Antibody substitutions against an actinomycete MarR protein

An alanine just past the end of a helix lies at the heart of this site on MarR, the multiple antibiotic resistance protein from Actinomycetes. Its small side chain leaves room for an antibody Fv to reach its backbone and the hydrophobic residues around it, while the neighbouring helices present a run of acidic side chains.

Target sequence: MSDGTELATALVRLSHLVQRVFTDASRDHDLTQPQAQLLCALIAGPVGMTELSRILHLEKSSLTGLVDRVERRGLVARVRDDHDRRACQIQLTEKGAELGDRAHNDVVDRLDELTAGLPAETRELLATALFGLTTQSETGRQVFEPAAGS

Starting Fv: VH: QVQLVQSGAEVKKPGSSVKVSCKASGGFEYLPIISWVRQAPGQGLEWMGWIIVPFDTPNYAQKFQGRVIITADESSNTAYMELNSLKSEDTAVYYCAKADGSGGRITSRELISQLAIWGQGTMVTVSS VL: DIVLTQTPLSLPVSLGDQASISCRSSQSLLNSEGETFLHWYLQKPGQSPKLLIYKVSNRFSGVPDRFSGSGSGTDFTLKISRVEAEDLGVYFCSQVGSPQRRTFGAGTKLELK

Here is the predicted structure of the unmutated complex.
Amino acid sequence: MSDGTELATALVRLSHLVQRVFTDASRDHDLTQPQAQLLCALIAGPVGMTELSRILHLEKSSLTGLVDRVERRGLVARVRDDHDRRACQIQLTEKGAELGDRAHNDVVDRLDELTAGLPAETRELLATALFGLTTQSETGRQVFEPAAGS
Amino acid sequence: QVQLVQSGAEVKKPGSSVKVSCKASGGFEYLPIISWVRQAPGQGLEWMGWIIVPFDTPNYAQKFQGRVIITADESSNTAYMELNSLKSEDTAVYYCAKADGSGGRITSRELISQLAIWGQGTMVTVSS
Amino acid sequence: DIVLTQTPLSLPVSLGDQASISCRSSQSLLNSEGETFLHWYLQKPGQSPKLLIYKVSNRFSGVPDRFSGSGSGTDFTLKISRVEAEDLGVYFCSQVGSPQRRTFGAGTKLELK
């Protein structure tokens, strides 16, 4: 019988596996992981540099370099903020959106292949458990908390 | 199957504010994006803005810029729309809506454009 | 902002009729990748809107094949081959273009004569 330490170890190993898949898929589409994350952050419209720094957990100097490299590739464009002329917003181009979508779909395909060997009922249990864990609602939290001794 | 459940109807006085919640439940979502759309009585649909829930990153319609605040709480999978300085013209049903992102292969353009799932609506009445 | 003009605003029908609803855009909705994000919604009385047609001509899951969408550029059409009672309500076209801003048509009310 494994204890909670074995589950924690399995989760750490799963995290590294998923990260490798993401990195490899992004690279095969000529994106570094930070570049892929930048494209993802922009899918719903222009975002300012301060907000992007927060989302991507990057200091502004590193973010500026990242944006410059991606802009030179035609994947994003700098636009002026309509409400603050001093502020710069970053906008996804059509090419950037298409490339980001291809990279994302490749990640999904690779993860589907890695999990294809699991029995269907095991895949359903894992999806349910991981969804509950990663959403961390009061209801999901109750699912993972041990029952109190009576 | 993803569902969107909104907070209940509200009656407000002019000059006040209202905050409507929209909780997403069920389904497995890669990147939930919640849109807010309103409909005044007997009128058409009017987009107010949307938010990428995991990033807490809103985008606002120009008409509402400065009066609307859209926020999200990823841990509860809930989006909020707050409308300030209410006028009688703000009397409307407020909807949240989103694409069906289950399966994980929907494109970014479909995620922001294809409103497949709608909340039940929240009636907000602004009267003197 | 891109303006969507729907005609007619009211469409009285008898059950079994064909119905045709127009949506005209103030600008072309064709993007640089050859795609058009023009969608159709139906709102029945007292209900939230429901997605019918996405990307001009694709029926959403569960939508009967009597609904069809067509068009390109600035002119789009929703057709119902044989109107049923459950089809009554208000039809909206919608677009999201560049910049990423959504607009709706004013709606077309499909109602019994």

All structures and effects described here are computational predictions, with no experimental test behind them. H: and L: mark the heavy and light chains, each numbered sequentially, and residues without a prefix belong to MarR.

In the starting design, H:Trp50, H:Ile52 and H:Ile112 surround that alanine, Ala44, with H:Phe55 lying nearby against Cys40, Ala41 and Ile55. CDR-H3 reaches the acidic residues Glu94, Asp101, Asp109 and Asp112. Each variant is built on and compared with the best design so far, called the working design.

L:S98N leaves predicted affinity about the same. The CDR-L3 serine has no steady contact, whereas the longer asparagine hydrogen bonds to Gln91. Elsewhere some packing is gained and some lost, including that of H:Phe55 on Cys40, and the substitution is not kept.

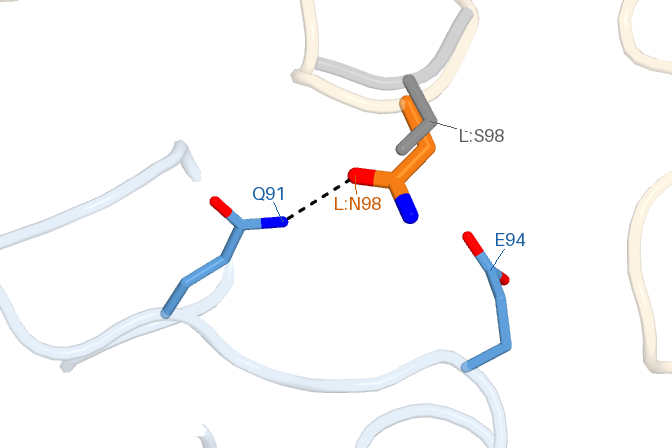
L:S98N beside Gln91 and Glu94, with the old side chain in gray, the new one in orange and target residues in blue. The close-ups each come from a single predicted structure, whose polar contacts are dashed; the text goes by what most predictions agree on, which may be fewer bonds.

With L:E33Y + L:F60Y, the modelled interaction is essentially unchanged. The CDR-L1 glutamate only grazes Glu94 and Glu98; tyrosine packs against both, and neighbouring L:Ser32 gains hydrogen bonds to Glu94. Position 60 in CDR-L2 has no steady contact with either ring. Removing a negative charge here seems sensible, yet the pair brings no net gain and is set aside.

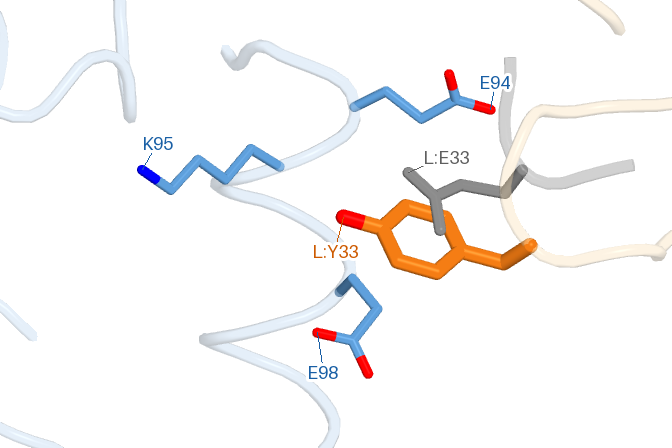
L:E33Y with Glu94, Lys95 and Glu98.

H:G104D + L:S32Y is expected to reduce affinity greatly. Originally the CDR-H3 glycine hydrogen bonds through its backbone to His104, and the CDR-L1 serine lightly brushes Glu94. The variant cannot be placed reliably on MarR. Aspartate may strain the loop or be repelled by the acidic surface, and tyrosine may be too bulky, but their effects cannot be separated.

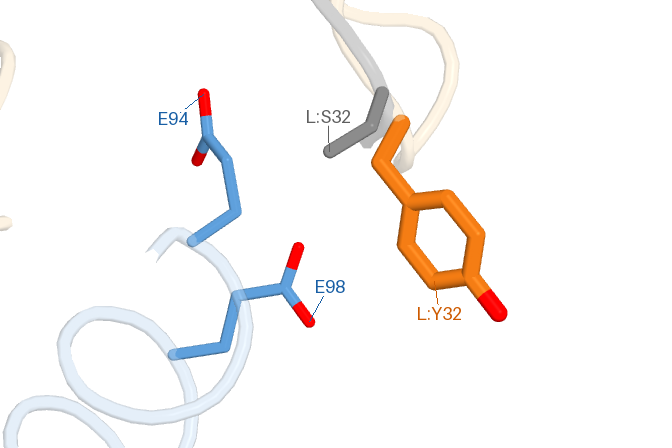
L:S32Y near Glu94 and Glu98.

Predicted affinity decreases sharply with H:W50Y + H:F55L. Both positions are in CDR-H2. Tryptophan covers Ala44 and hydrogen bonds to its backbone, while phenylalanine rests on Cys40, Ala41 and Ile55 and makes a backbone hydrogen bond to Arg54. No dependable binding mode emerges for the variant. The smaller side chains plausibly underfill this patch, though either could be responsible.

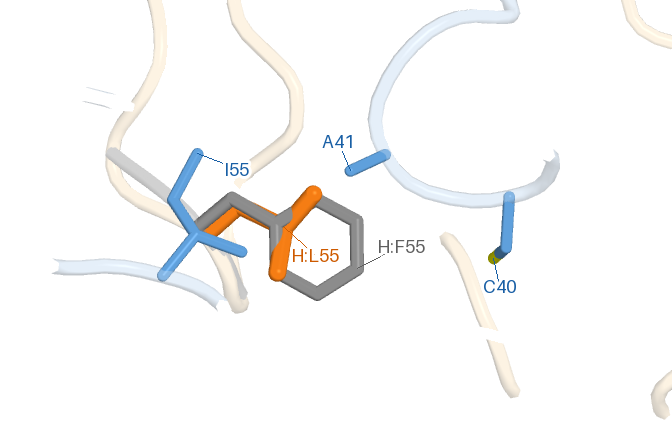
H:F55L, superimposed on the working design's pose, with Cys40, Ala41 and Ile55.

H:F28I + H:Y30F has little effect on predicted affinity. In CDR-H1, isoleucine retains the phenylalanine's contacts with Ala127 and Phe131 but lets go of Thr128. The ring at position 30 stays on His104 without its hydroxyl, and H:Phe55 loses touch with Cys40. This edge appears to accept different hydrophobic shapes. The starting design remains the working design.

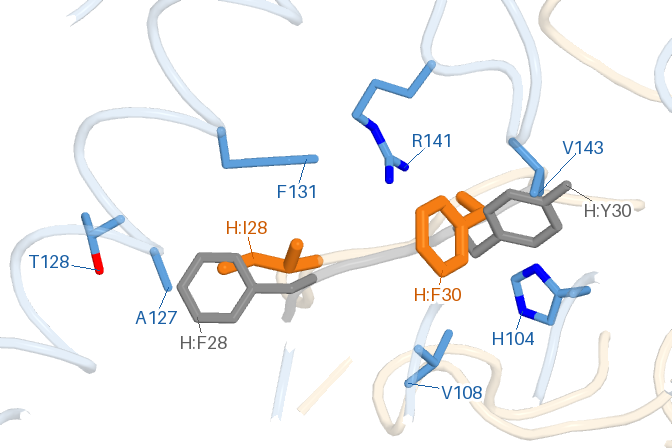
H:F28I + H:Y30F with nearby target residues including His104, Ala127, Thr128 and Phe131.

The modelled interaction gets much weaker with H:F55D + H:S108H, and the variant's position on MarR is uncertain. Aspartate brings a charge to the spot where phenylalanine lay on hydrophobic side chains. Histidine replaces a compact CDR-H3 serine that touches Ile43 and hydrogen bonds to Asp101 through both backbone and side chain. Either the cost of burying a charge or crowding near Asp101 could explain the loss.

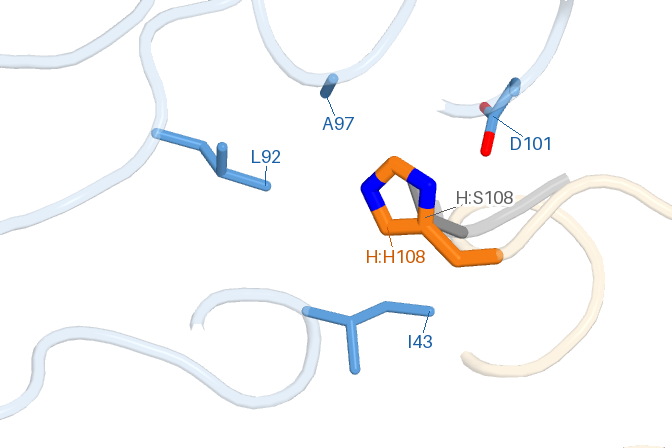
H:S108H among Ile43, Leu92, Ala97 and Asp101.

H:D56Q is expected to leave affinity much as it is. The CDR-H2 aspartate makes only glancing contact with Glu51 and Arg54, and glutamine just reaches Arg54. Away from the substitution, H:Phe28 slips off Ala127. The charge at this marginal position seems to matter little, and the aspartate stays.

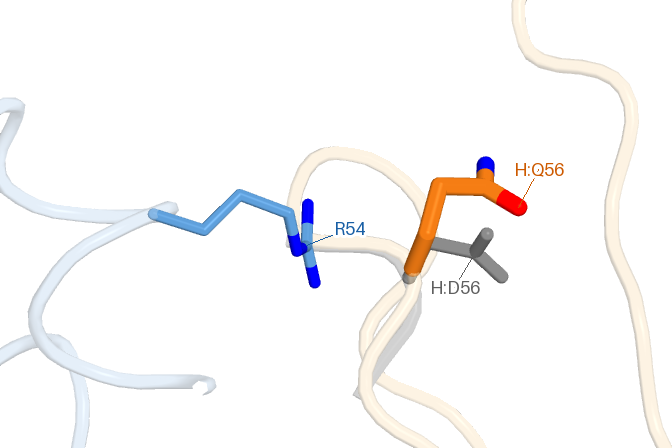
H:D56Q next to Arg54.

For H:R105K + H:T107S, predicted affinity holds roughly steady. Arginine lies against Val108 and forms salt bridges with Asp109 and Asp112. Lysine keeps Val108 and Asp109 and adds packing on Asn105, but gives up Asp112. Serine, lacking the threonine methyl, loses most of the contact with Asp101. These conservative CDR-H3 substitutions are tolerated together but not adopted.

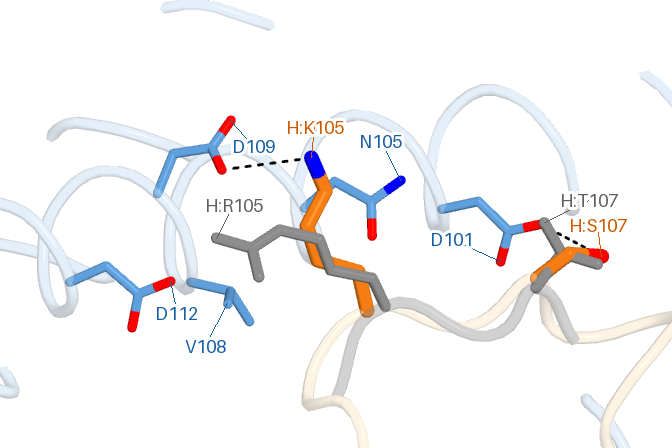
H:R105K + H:T107S with Asp101, Asn105, Val108, Asp109 and Asp112.

H:Y30F + H:G104F is expected to reduce affinity. H:Phe30 keeps the tyrosine's contact with His104 and also reaches Val143 and Phe144. H:Phe104 loses the glycine's backbone hydrogen bond to His104 and finds no stable partner. Since H:Y30F was tolerated in another pairing, suspicion falls on replacing the glycine, whose flexibility the loop may need, although no variant tests that alone.

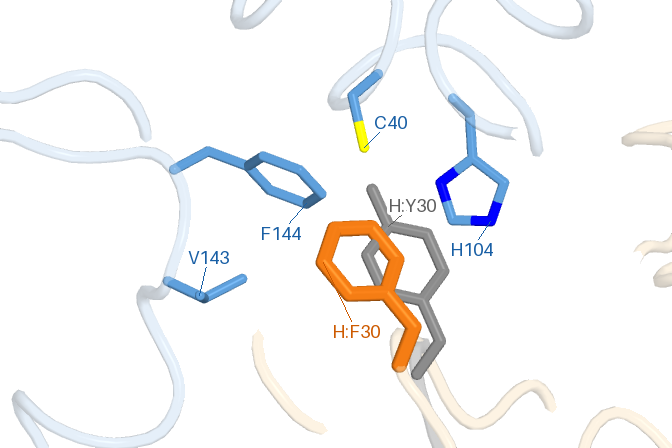
H:Y30F with Cys40, His104, Val143 and Phe144.

After L:N31D, the modelled interaction is about as strong as before. The CDR-L1 asparagine hardly meets Glu94, while aspartate packs against it, bringing like charges together. L:Ser32 meanwhile gains hydrogen bonds to Glu94, which may offset the repulsion. The working design keeps its asparagine.

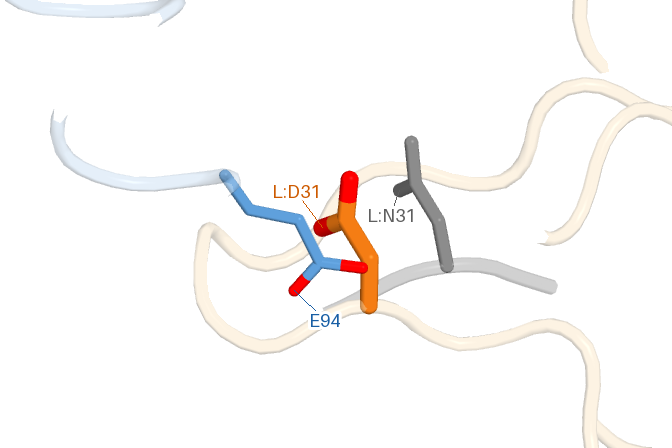
L:N31D beside Glu94.

H:G26M makes no appreciable difference to predicted affinity. The CDR-H1 glycine has no lasting contact, and methionine only skims Gly132 and Thr135. A hydrophobic side chain presumably buries too little surface at this rim to help, and it is not retained.

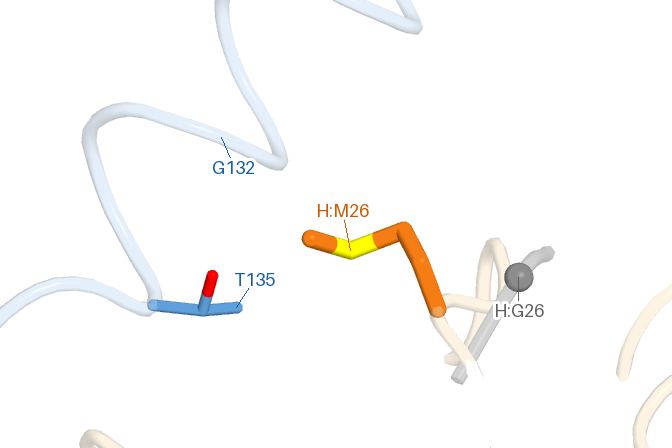
H:G26M near Gly132 and Thr135.

Predicted affinity decreases with H:I112W. The CDR-H3 isoleucine packs on Ala44, and tryptophan exchanges this for a hydrogen bond to the Ile43 backbone. New contacts appear elsewhere, with Gly45, Pro46 and Gln136, while H:Thr107 leaves Asp101. The large indole probably shifts the fit around Ala44, and the added contacts apparently do not compensate.

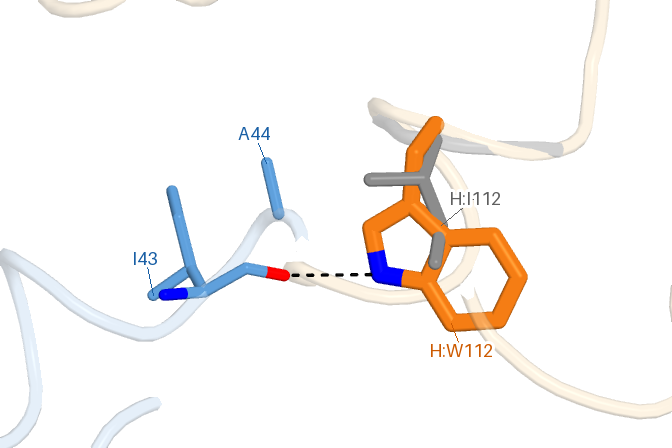
H:I112W with Ile43 and Ala44.

H:T57S is expected to enhance affinity. The CDR-H2 threonine packs against Val47 and Ile55, whereas serine hydrogen bonds to Glu51. Dropping the methyl may free the hydroxyl to turn toward the carboxylate. CDR-H3 also adjusts: H:Arg105 moves from Val108 to Asn105, and H:Gly104 loses its hydrogen bond to His104. This variant becomes the working design.

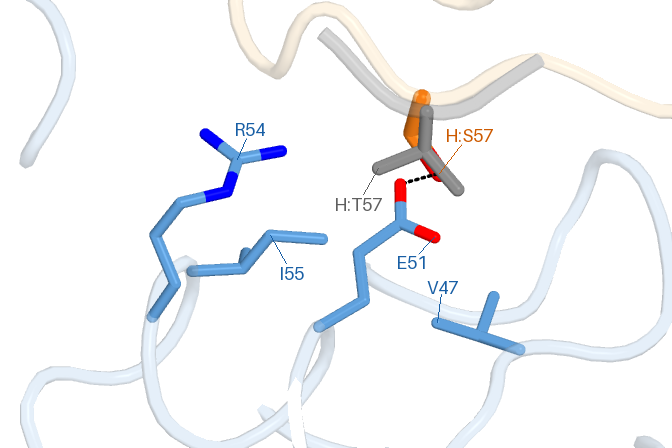
H:T57S among Val47, Glu51, Arg54 and Ile55.

With H:R109F + L:Q100L, predicted affinity decreases steeply. The CDR-H3 arginine forms a salt bridge with Glu94, and the CDR-L3 glutamine lies on Gly45. The variant settles into no trustworthy arrangement, so its contacts are unknown. Putting two hydrophobic side chains beside acidic groups and loop backbone may be costly, but neither can be singled out. The working design still carries only H:T57S.

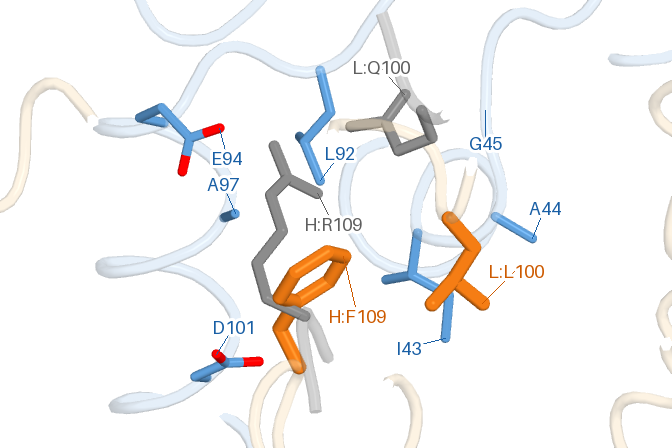
H:R109F + L:Q100L, superimposed on the working design's pose, with target residues including Ala44, Gly45, Glu94 and Asp101.

The modelled interaction gets stronger with H:I106L + L:E33Y. Neither isoleucine nor leucine at CDR-H3 position 106 makes steady contact. L:Glu33 sits close to the like charge of Glu98, whereas tyrosine packs across Glu94, Lys95 and Glu98. L:Ser32 gains a backbone hydrogen bond to Glu94, H:Gly104 and H:Arg105 regain His104 and Val108, and H:Arg109 loses its salt bridge. Relief of repulsion is an attractive explanation, but L:E33Y brought no gain when paired with L:F60Y, so an indirect effect of the leucine or of H:Ser57 may matter. Both substitutions are carried forward.

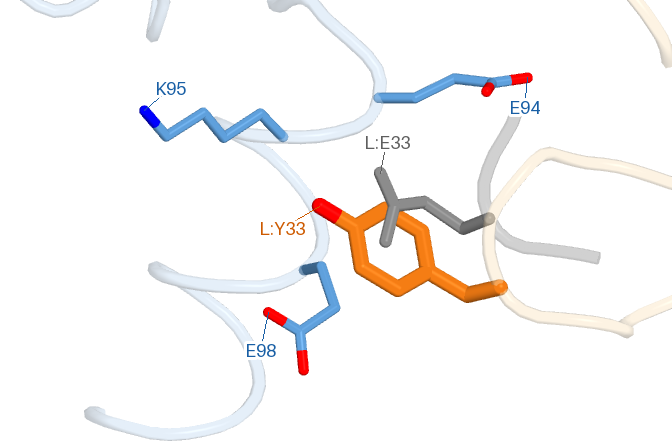
L:E33Y against Glu94, Lys95 and Glu98.

For H:I52L + L:Q100Y, predicted affinity increases. In CDR-H2, leucine keeps the isoleucine's contact with Ala44 and extends to Ile43. In CDR-L3, glutamine now touches Pro46, while tyrosine spreads over Gly45, Pro46 and Gln91. Framework H:Ser75 gains a hydrogen bond between its backbone and that of Ser137, and H:Asn59 loses one to the Pro46 backbone. Fuller coverage of the Ala44 loop probably helps, though the credit cannot be divided. Both substitutions join the working design.

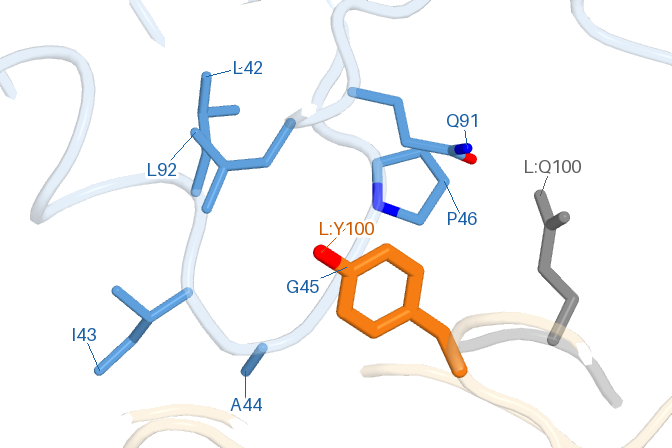
L:Q100Y with target residues including Ala44, Gly45, Pro46 and Gln91.

The best design overall is therefore H:I52L + H:T57S + H:I106L + L:E33Y + L:Q100Y. Its interface is modelled with confidence, and its predicted affinity is far higher than that of the starting Fv.

Final Fv: VH: QVQLVQSGAEVKKPGSSVKVSCKASGGFEYLPIISWVRQAPGQGLEWMGWILVPFDSPNYAQKFQGRVIITADESSNTAYMELNSLKSEDTAVYYCAKADGSGGRLTSRELISQLAIWGQGTMVTVSS VL: DIVLTQTPLSLPVSLGDQASISCRSSQSLLNSYGETFLHWYLQKPGQSPKLLIYKVSNRFSGVPDRFSGSGSGTDFTLKISRVEAEDLGVYFCSQVGSPYRRTFGAGTKLELK

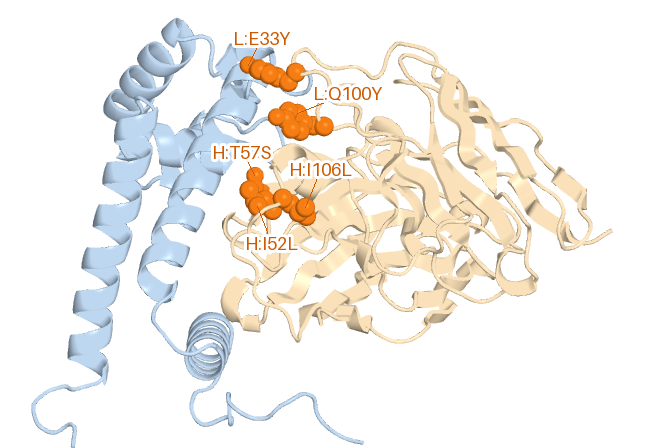
The final complex, with MarR in pale blue, the Fv in pale orange and side chains that differ from the start as orange spheres.

The predictions favor a close hydrophobic fit over MarR's Cys40 to Pro46 stretch. That means retaining the aromatics H:Trp50 and H:Phe55, with medium-sized aliphatic side chains at H:52 and H:112 and a tyrosine at L:100 to cover Gly45 and Pro46. Serine is preferred to threonine at H:57, although its hydrogen bond to Glu51 is not among the final model's contacts.

Along the acidic helices, the models favor a small hydrogen-bonding residue at H:108 for Asp101, a positive charge at H:105 for Asp109, and glycine at H:104. The best design meets Glu94 and Glu98 with neutral L:Ser32 and L:Tyr33, and keeps hydrophobic side chains at H:28 and H:30 against Phe131 and His104.

Tryptophan at H:112 is predicted to weaken binding. Evidence from paired substitutions also cautions against shrinking H:Trp50, shrinking or charging H:Phe55, enlarging H:Gly104, H:Ser108 or L:Ser32, and making H:109 and L:100 hydrophobic together. An extra contact at the rim, by itself, is expected to add little.